Target, an HD domain-containing protein from Porcincola intestinalis: MTAYFKKQMDKESNRRIAADISAYGKEVIDSELFRKAFAQKHHTNTTVGEHTLNVTAAALRMCYALEKTGLRLDRRAVTIGALCHDLGIIGRYEKFENNRVCCRLHPIDSVRISRKLVPEIDHKTEEIIRCHMWPLNGWMPTSAEGYLITVADKYSSIRELLYRPALPLLRHETAGMILGALVCGAVG

Starting design, a 63-residue minibinder: SAPMARLARLIGHLERTVEIVRENFGEEETPLVEMLAAYVRAGQAIRAAREERRERRRKGLPP

Folding the sequences together gives this model.
């Protein structure tokens, strides 16, 4: 595959990610809480907001790849689930006694917050969020989308650790497309 | 059971998908598909073990 062809595929994928976030995730990305996620450290040199976008991008790219093989996942559930999965971790040092309690309880807080931000959130999407820490907390995913978010979360966390200290995990074009979607959503 | 059948179909689909992902999305996305297949297999195994324990209890057998 030529470099030109790979670049065209990445560019289209990035535009599609931005479109899905704008179409399904507007209520989340426009929220004050989501903006606070970009001020809170998640791991070394990564904020909760940046991690959340990495997970969303990875999960949606997987949805697009699976579509080509005939498996159509619920992109709305994936988008909202990914954007919301760590909302309960914001303010963790005031909320939770330690990392073990945070690991167990932040998915529950994330569901509660997602219900406030996305009033029409469905049960599948709530289960994606509640179960995303499996197998660390024992709540096993109940859908293909749930397994995808669980894996995308761990995959992104591993990549974020491996590319310390300087390298952003979002591709430059992906970051631009996602930021463009956020600006357009904030204006409209 | 129905949940186990759905997981088996998903595993088969994911295994067929690996080559397409490698060709279309490069080497960066291939570990993600492989991790997903591994996680779904683990979930299937846990569900199978739970169902076996449930069946033994219904028959009065030890755990």
């Amino acid at each position: 595959m030529t470099a030109y062809f790979k670049k065209q595929m990445d560019k289209e994928s990035n535009r599609r990610i931005a479109a899905d976030i704008s179409a399904y995730g507007k209520e989340v990305i426009d929220s004050e809480l989501f903006r606070k996620a970009f001020a809170q450290k998640h791991h070394t040199n990564t904020t909760v907001g940046e991690h959340t976008l990495n997970v969303t991008a990875a999960a949606l790219r997987m949805c697009y790849a699976l579509e080509k093989t005939g498996l159509r996942l619920d992109r709305r559930a994936v988008t909202i689930g990914a954007l919301c999965h760590d909302l309960g971790i914001i303010g963790r040092y005031e909320k939770f006694e330690n990392n073990r309690v945070c690991c167990r309880l932040h998915p529950i807080d994330s569901v509660r917050i997602s219900r406030k931000l996305v009033p029409e959130i469905d049960h599948k999407t709530e289960e994606i969020i509640r179960c995303h820490m499996w197998p660390l907390n024992g709540w096993m995913p109940t859908s293909a989308e749930g397994y995808l978010i669980t894996v995308a979360d761990k995959y992104s966390s591993i990549r974020e650790l491996l590319y310390r200290p300087a390298l952003p995990l979002l591709r430059h074009e992906t970051a631009g497309m996602i930021l463009g979607a956020l600006v357009c959503g904030a204006v409209g | 059971s129905a949940p186990m059948a759905r997981l088996a179909r998903l595993i088969g689909h994911l295994e067929r998908t690996v080559e397409i992902v490698r060709e279309n999305f490069g080497e960066e996305e291939t570990p993600l598909v492989e991790m997903l297949a591994a996680y779904v297999r683990a979930g299937q195994a846990i569900r199978a073990a739970r169902e076996e324990r449930r069946e033994r209890r219904r028959k009065g057998l030890p755990p």

The site is largely helical. On one side, target Met62, Ala65, Leu66 and Thr69 meet the binder's first helix and the residues around its connecting loop. On the other, target Trp134, Tyr147, Val151 and Tyr155 face the second helix. All structures and binding effects described here are inferred by computation, and none has been measured. Each variant carries replacements in the template, the best binder so far, and is compared with it.

What happens with Leu14Lys/Met35Gln, one replacement in each helix?

Prediction: The modelled interface deteriorates sharply, and no reliable pose emerges. In the template, Leu14 grazes target Leu66, while Met35 rests against target Val151 and Tyr155. Putting charged or polar groups against these nonpolar surfaces is plausibly costly, though either replacement could be responsible.

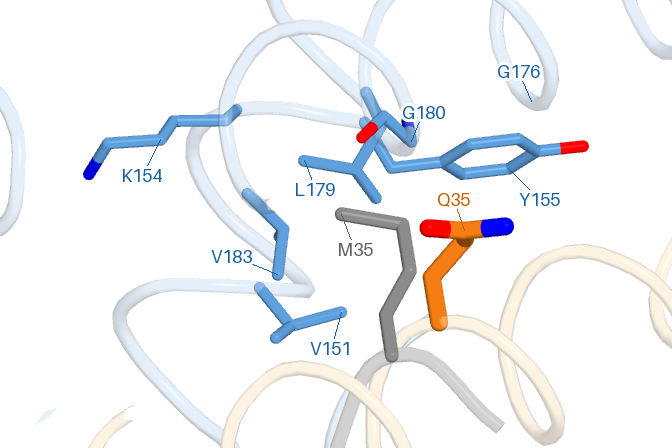
Met35Gln near target Val151 and Tyr155, with the old side chain gray, the new one orange and target residues blue. Throughout, dashed lines are the polar contacts of just the one model drawn; the text goes by what most predictions agree on, which may be fewer bonds.

How does His13Lys/Thr17Leu, in the first helix, fare?

Prediction: It comes out far behind, with no dependable binding position. His13 and Thr17 both hydrogen-bond to target Thr69, and Thr17 also contacts target Leu66. Lysine lacks histidine's ring, and leucine trades a hydroxyl for bulk, so either might spoil the fit around that threonine.

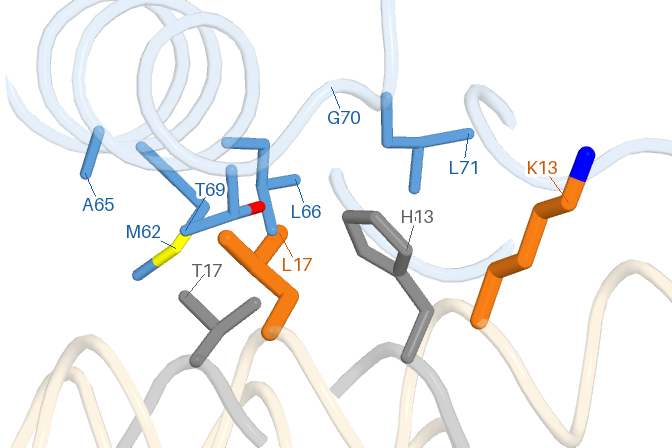
His13Lys/Thr17Leu, overlaid on the template's pose, near target Leu66 and Thr69.

What is the effect of Glu23Ser/Glu28Leu, on either side of the loop?

Prediction: The pair is computed to be strongly unfavorable, leaving the pose uncertain. Glu23 only brushes target Met1, whereas Glu28 forms salt bridges with target Arg159 and Arg171. Losing that charge pairing is the likelier cause, but it is not tested alone.

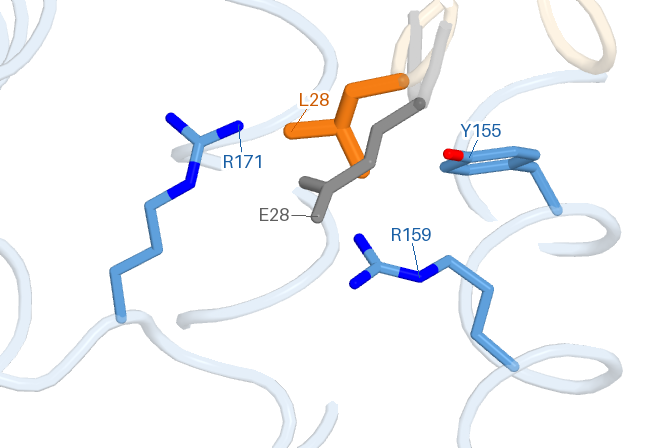
Glu28Leu, overlaid on the template's pose, near target Tyr155, Arg159 and Arg171.

What about Gln44His, in the second helix?

Prediction: This variant falls far behind and cannot be placed reliably on the target. Gln44 has no persistent target contact, so the contacts do not explain the loss.

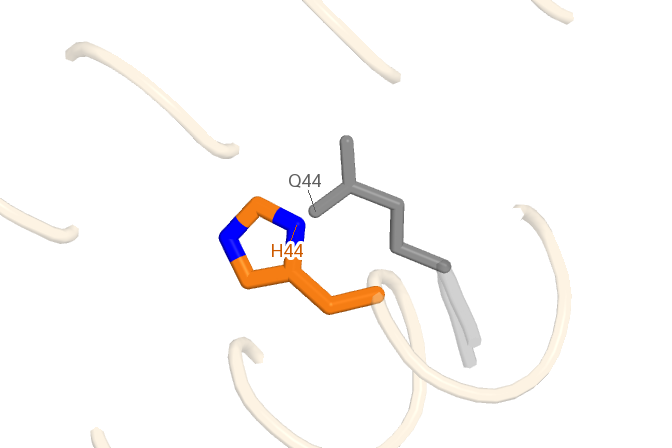
Gln44His, overlaid on the template's pose, with no target residue close enough to draw.

What follows from exchanging one ring for another with His13Phe?

Prediction: The modelled interface deteriorates greatly, without a trustworthy pose. His13 lies against target Thr69, Gly70 and Leu71, hydrogen-bonding to the threonine, including its backbone. Phenylalanine is larger and cannot make those bonds. This single replacement suggests that histidine's compact, polar ring suits the spot.

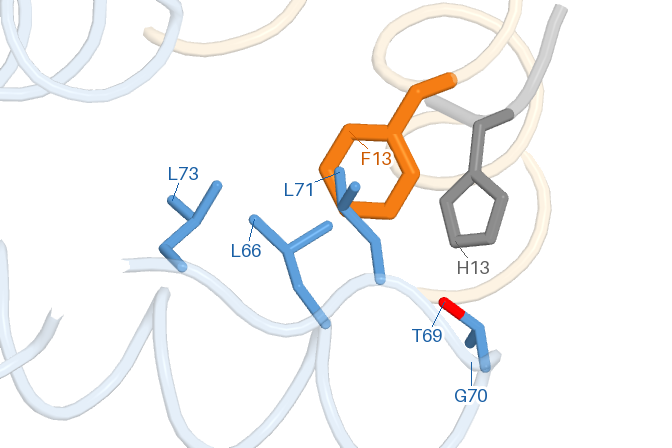
His13Phe, overlaid on the template's pose, near target Thr69, Gly70 and Leu71.

How does Pro31Val, early in the second helix, compare?

Prediction: The modelled interface improves greatly, and this variant becomes the template. Proline scarcely reaches target Tyr155, whereas valine sits against it. Binder Leu14 also settles onto target Leu66, and binder Phe25 gains target Met9 and Lys68, although a few contacts disappear, including binder Glu28's backbone hydrogen bond to Tyr155. Removing proline restores a backbone NH and may let the helix seat better against the tyrosine.

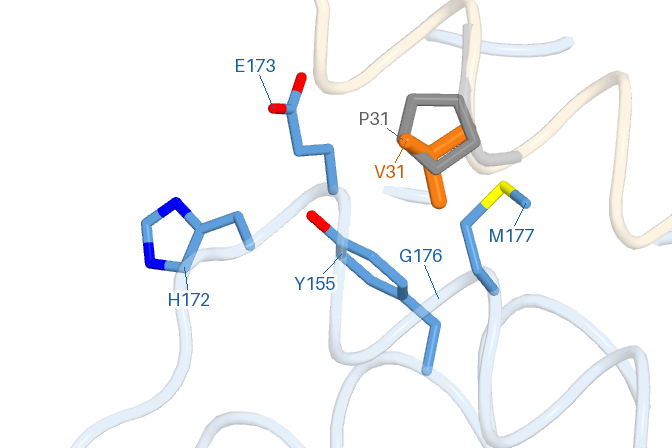
Pro31Val near target Tyr155 and His172, with the old binder overlaid on the new pose.

What does Ile20Asn/Ala38Tyr do?

Prediction: It comes out about level, so the template stays. Asn20 gives up isoleucine's contact with target Thr69. Tyr38 reaches target Gly180 and hydrogen-bonds to its backbone, where alanine made no steady contact. The loss and gain may cancel, or both may matter little.

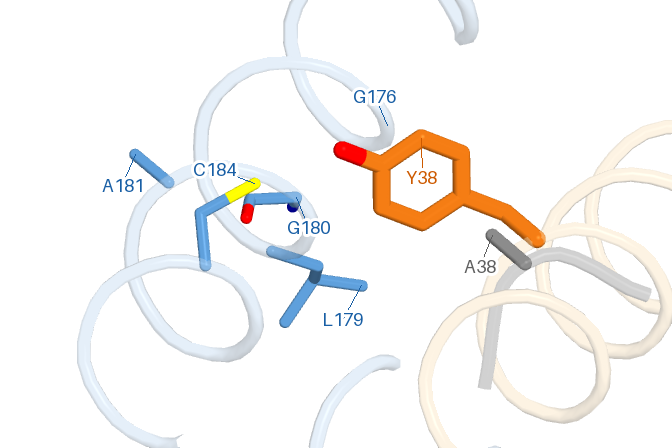
Ala38Tyr near target Leu179 and Gly180.

Where does Leu10Val/Glu27Lys leave the design?

Prediction: The combination is computed to be strongly unfavorable. Val10 keeps leucine's contacts with target Leu71 and Ala144, and neither residue at position 27 steadily touches the target. Binder Val21 loses target Ala65, and binder Phe25 loses target Met9, but other contacts appear. Shorter packing or reversed charge could contribute, though the contacts hardly account for so large a drop.

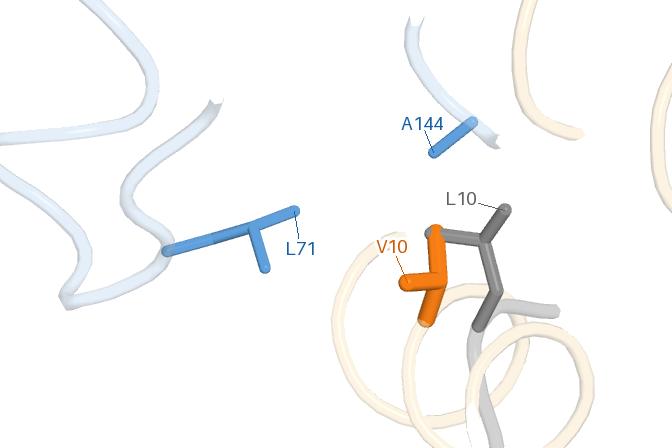
Leu10Val beside target Leu71 and Ala144.

What happens when Val31Glu introduces a charge?

Prediction: The modelled interface holds roughly steady, and valine is retained. Glu31 still lies against target Tyr155 and adds a hydrogen bond to it, while binder Glu28 loses one to the same residue. The earlier gain therefore seems not to require a hydrophobic side chain here.

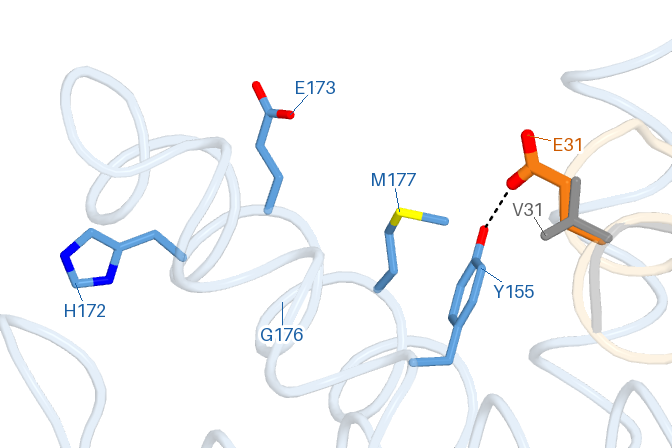
Val31Glu near target Tyr155, His172 and Glu173.

How does Tyr39Leu, midway along the second helix, fare?

Prediction: It is computed to be about neutral and is not carried forward. Tyr39 contacts target Trp134, Thr150, Val151 and Lys154. Leucine keeps the first three and exchanges Lys154 for target Tyr147, suggesting that an aliphatic side chain can fill this space adequately.

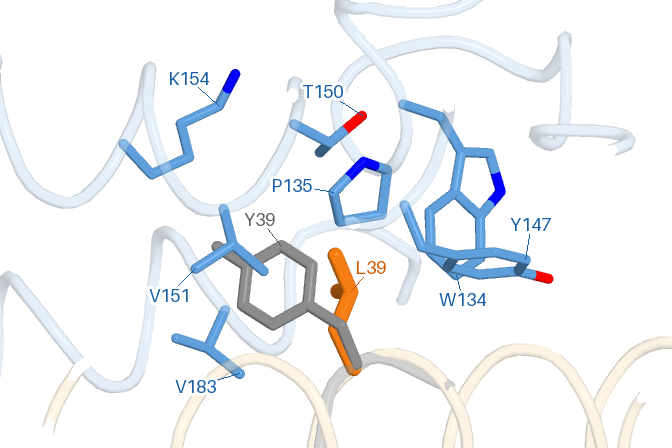
Tyr39Leu among target Trp134, Tyr147, Val151 and Lys154.

And Glu29Asp/Tyr39Gln, both in the second helix?

Prediction: The pair comes out roughly even, and the template is unchanged. Glu29 lies against target Arg61 and Ala65, near the like charge of target Asp10. The shorter Asp29 forms a salt bridge with Arg61, while binder Glu28 loses its own to that arginine. Gln39 loses target Lys154 but keeps target Trp134 and Val151 and hydrogen-bonds to target Thr150, so a polar group appears acceptable there, at least in this pairing.

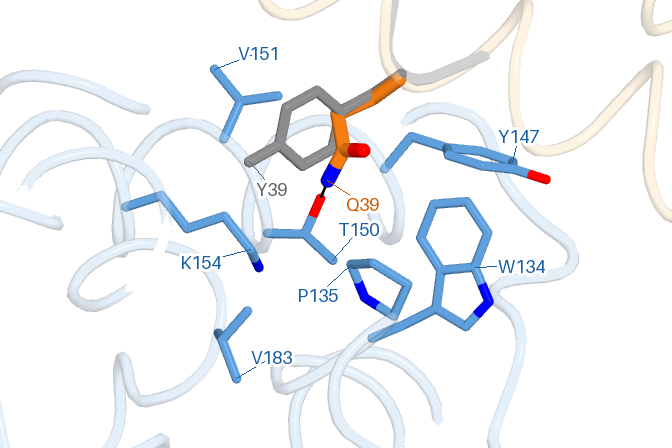
Tyr39Gln among target Trp134, Thr150 and Val151.

What comes of lengthening a side chain with Val33Met?

Prediction: The modelled interface changes little, and valine stays. Methionine keeps valine's contact with target Leu66 and extends to target Met62. However, binder Leu14 loses Leu66, and binder His13 loses its bond to the target Thr69 backbone, which may offset the extra packing.

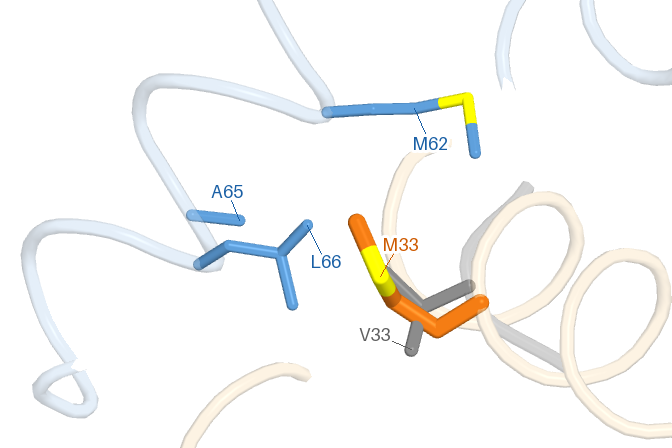
Val33Met near target Met62, Ala65 and Leu66.

What is the result of adding one carbon with Val31Ile?

Prediction: The replacement is computed to be essentially neutral and is not kept. Isoleucine rests on target Tyr155 just as valine does. With valine, glutamate and isoleucine faring alike, replacing proline and reaching the tyrosine seem to matter more than the particular side chain.

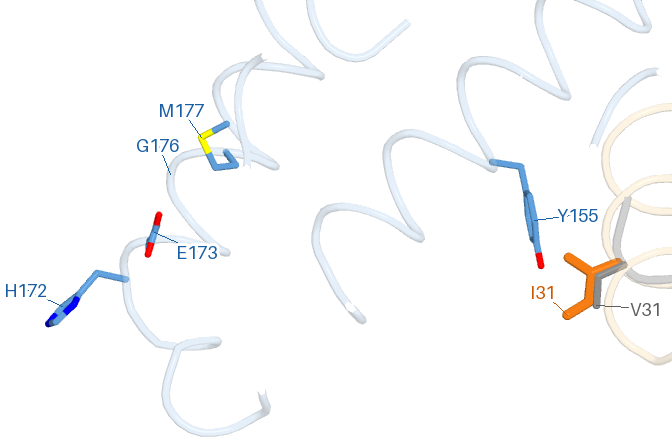
Val31Ile near target Tyr155 and His172.

How does removing a hydroxyl with Tyr39Phe compare?

Prediction: The variant comes out about level, so tyrosine remains. Phenylalanine preserves the contacts with target Trp134, Thr150, Val151 and Lys154, implying that the hydroxyl contributes little.

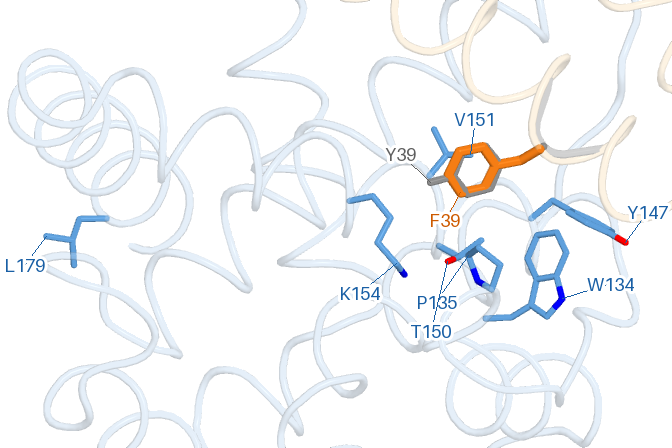
Tyr39Phe among target Trp134, Thr150, Val151 and Lys154.

What happens with Met4Leu/Thr17Ala, both in the first helix?

Prediction: The modelled interface improves, and this variant becomes the template. Neither methionine nor leucine at position 4 steadily contacts the target, and Ala17 sits against target Thr69 as threonine did. Binder Leu10 loses target Leu71, and binder Leu36 loses target Met62, so the contacts do not explain the gain. Alanine favors helices more than threonine does and may steady the binder, but neither replacement can be credited separately.

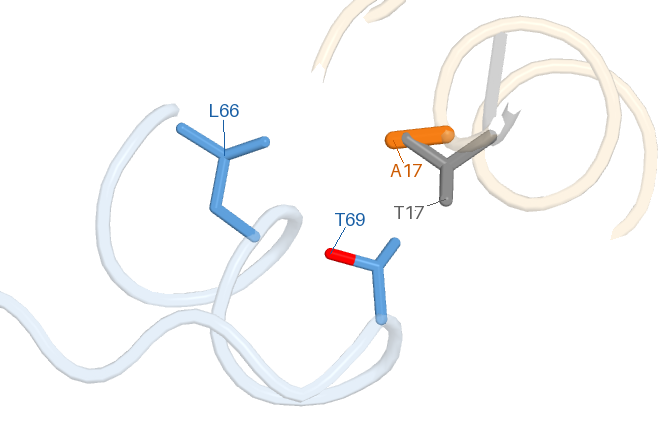
Thr17Ala beside target Leu66 and Thr69.

What is the effect of Leu14Ile/Glu29Ala?

Prediction: It comes out behind and is set aside. Ile14 keeps leucine's contact with target Leu66. Ala29 loses glutamate's packing against target Arg61 and Ala65, along with the salt bridge to Arg61 present in this template. Binder Ala17 and Ile20 also shift off target Thr69. The lost charge pair is a plausible cause, although isoleucine's branching could also disturb the first helix.

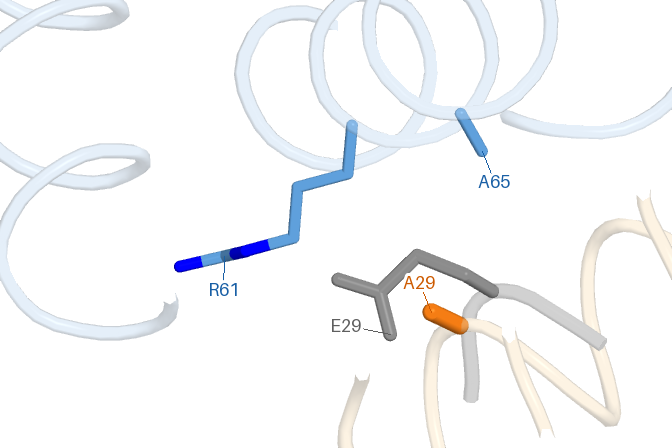
Glu29Ala near target Arg61 and Ala65.

The best design overall carries Met4Leu/Thr17Ala/Pro31Val. It comes out far ahead of the starting design in the prediction, and its interface is modelled with confidence.

Final design: SAPLARLARLIGHLERAVEIVRENFGEEETVLVEMLAAYVRAGQAIRAAREERRERRRKGLPP

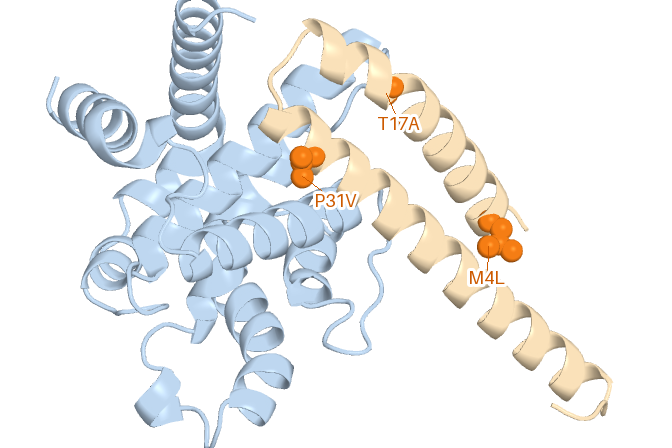
The final complex, with the target pale blue, the binder pale orange and side chains that differ from the start as orange spheres.

Against this target, the predictions favor a nonpolar core with polar contacts at its edges. Binder Leu32, Val33, Met35, Leu36 and Val40 cover target Met62, Leu66, Tyr147, Val151 and Tyr155, while binder Leu7, Leu10, Leu14 and Phe25 add packing, although most of these are never varied alone. At the edges, the favored binder residues are histidine at 13, hydrogen-bonded to target Thr69, and acidic side chains at 28 and 29, facing target Arg159 and Arg61. The support for the acids comes from paired replacements, as does that for a small residue at 17.

Position 31 needs a residue that reaches target Tyr155, and valine, isoleucine and glutamate all serve. Position 39 accepts tyrosine, phenylalanine or leucine, and glutamine alongside Asp29. The predictions argue against proline at 31, phenylalanine at 13 and, for unexplained reasons, histidine at 44. They also disfavor the pairs that make 14 and 35 polar, put lysine at 13 with leucine at 17, remove the acid at 28 or 29, or combine valine at 10 with lysine at 27.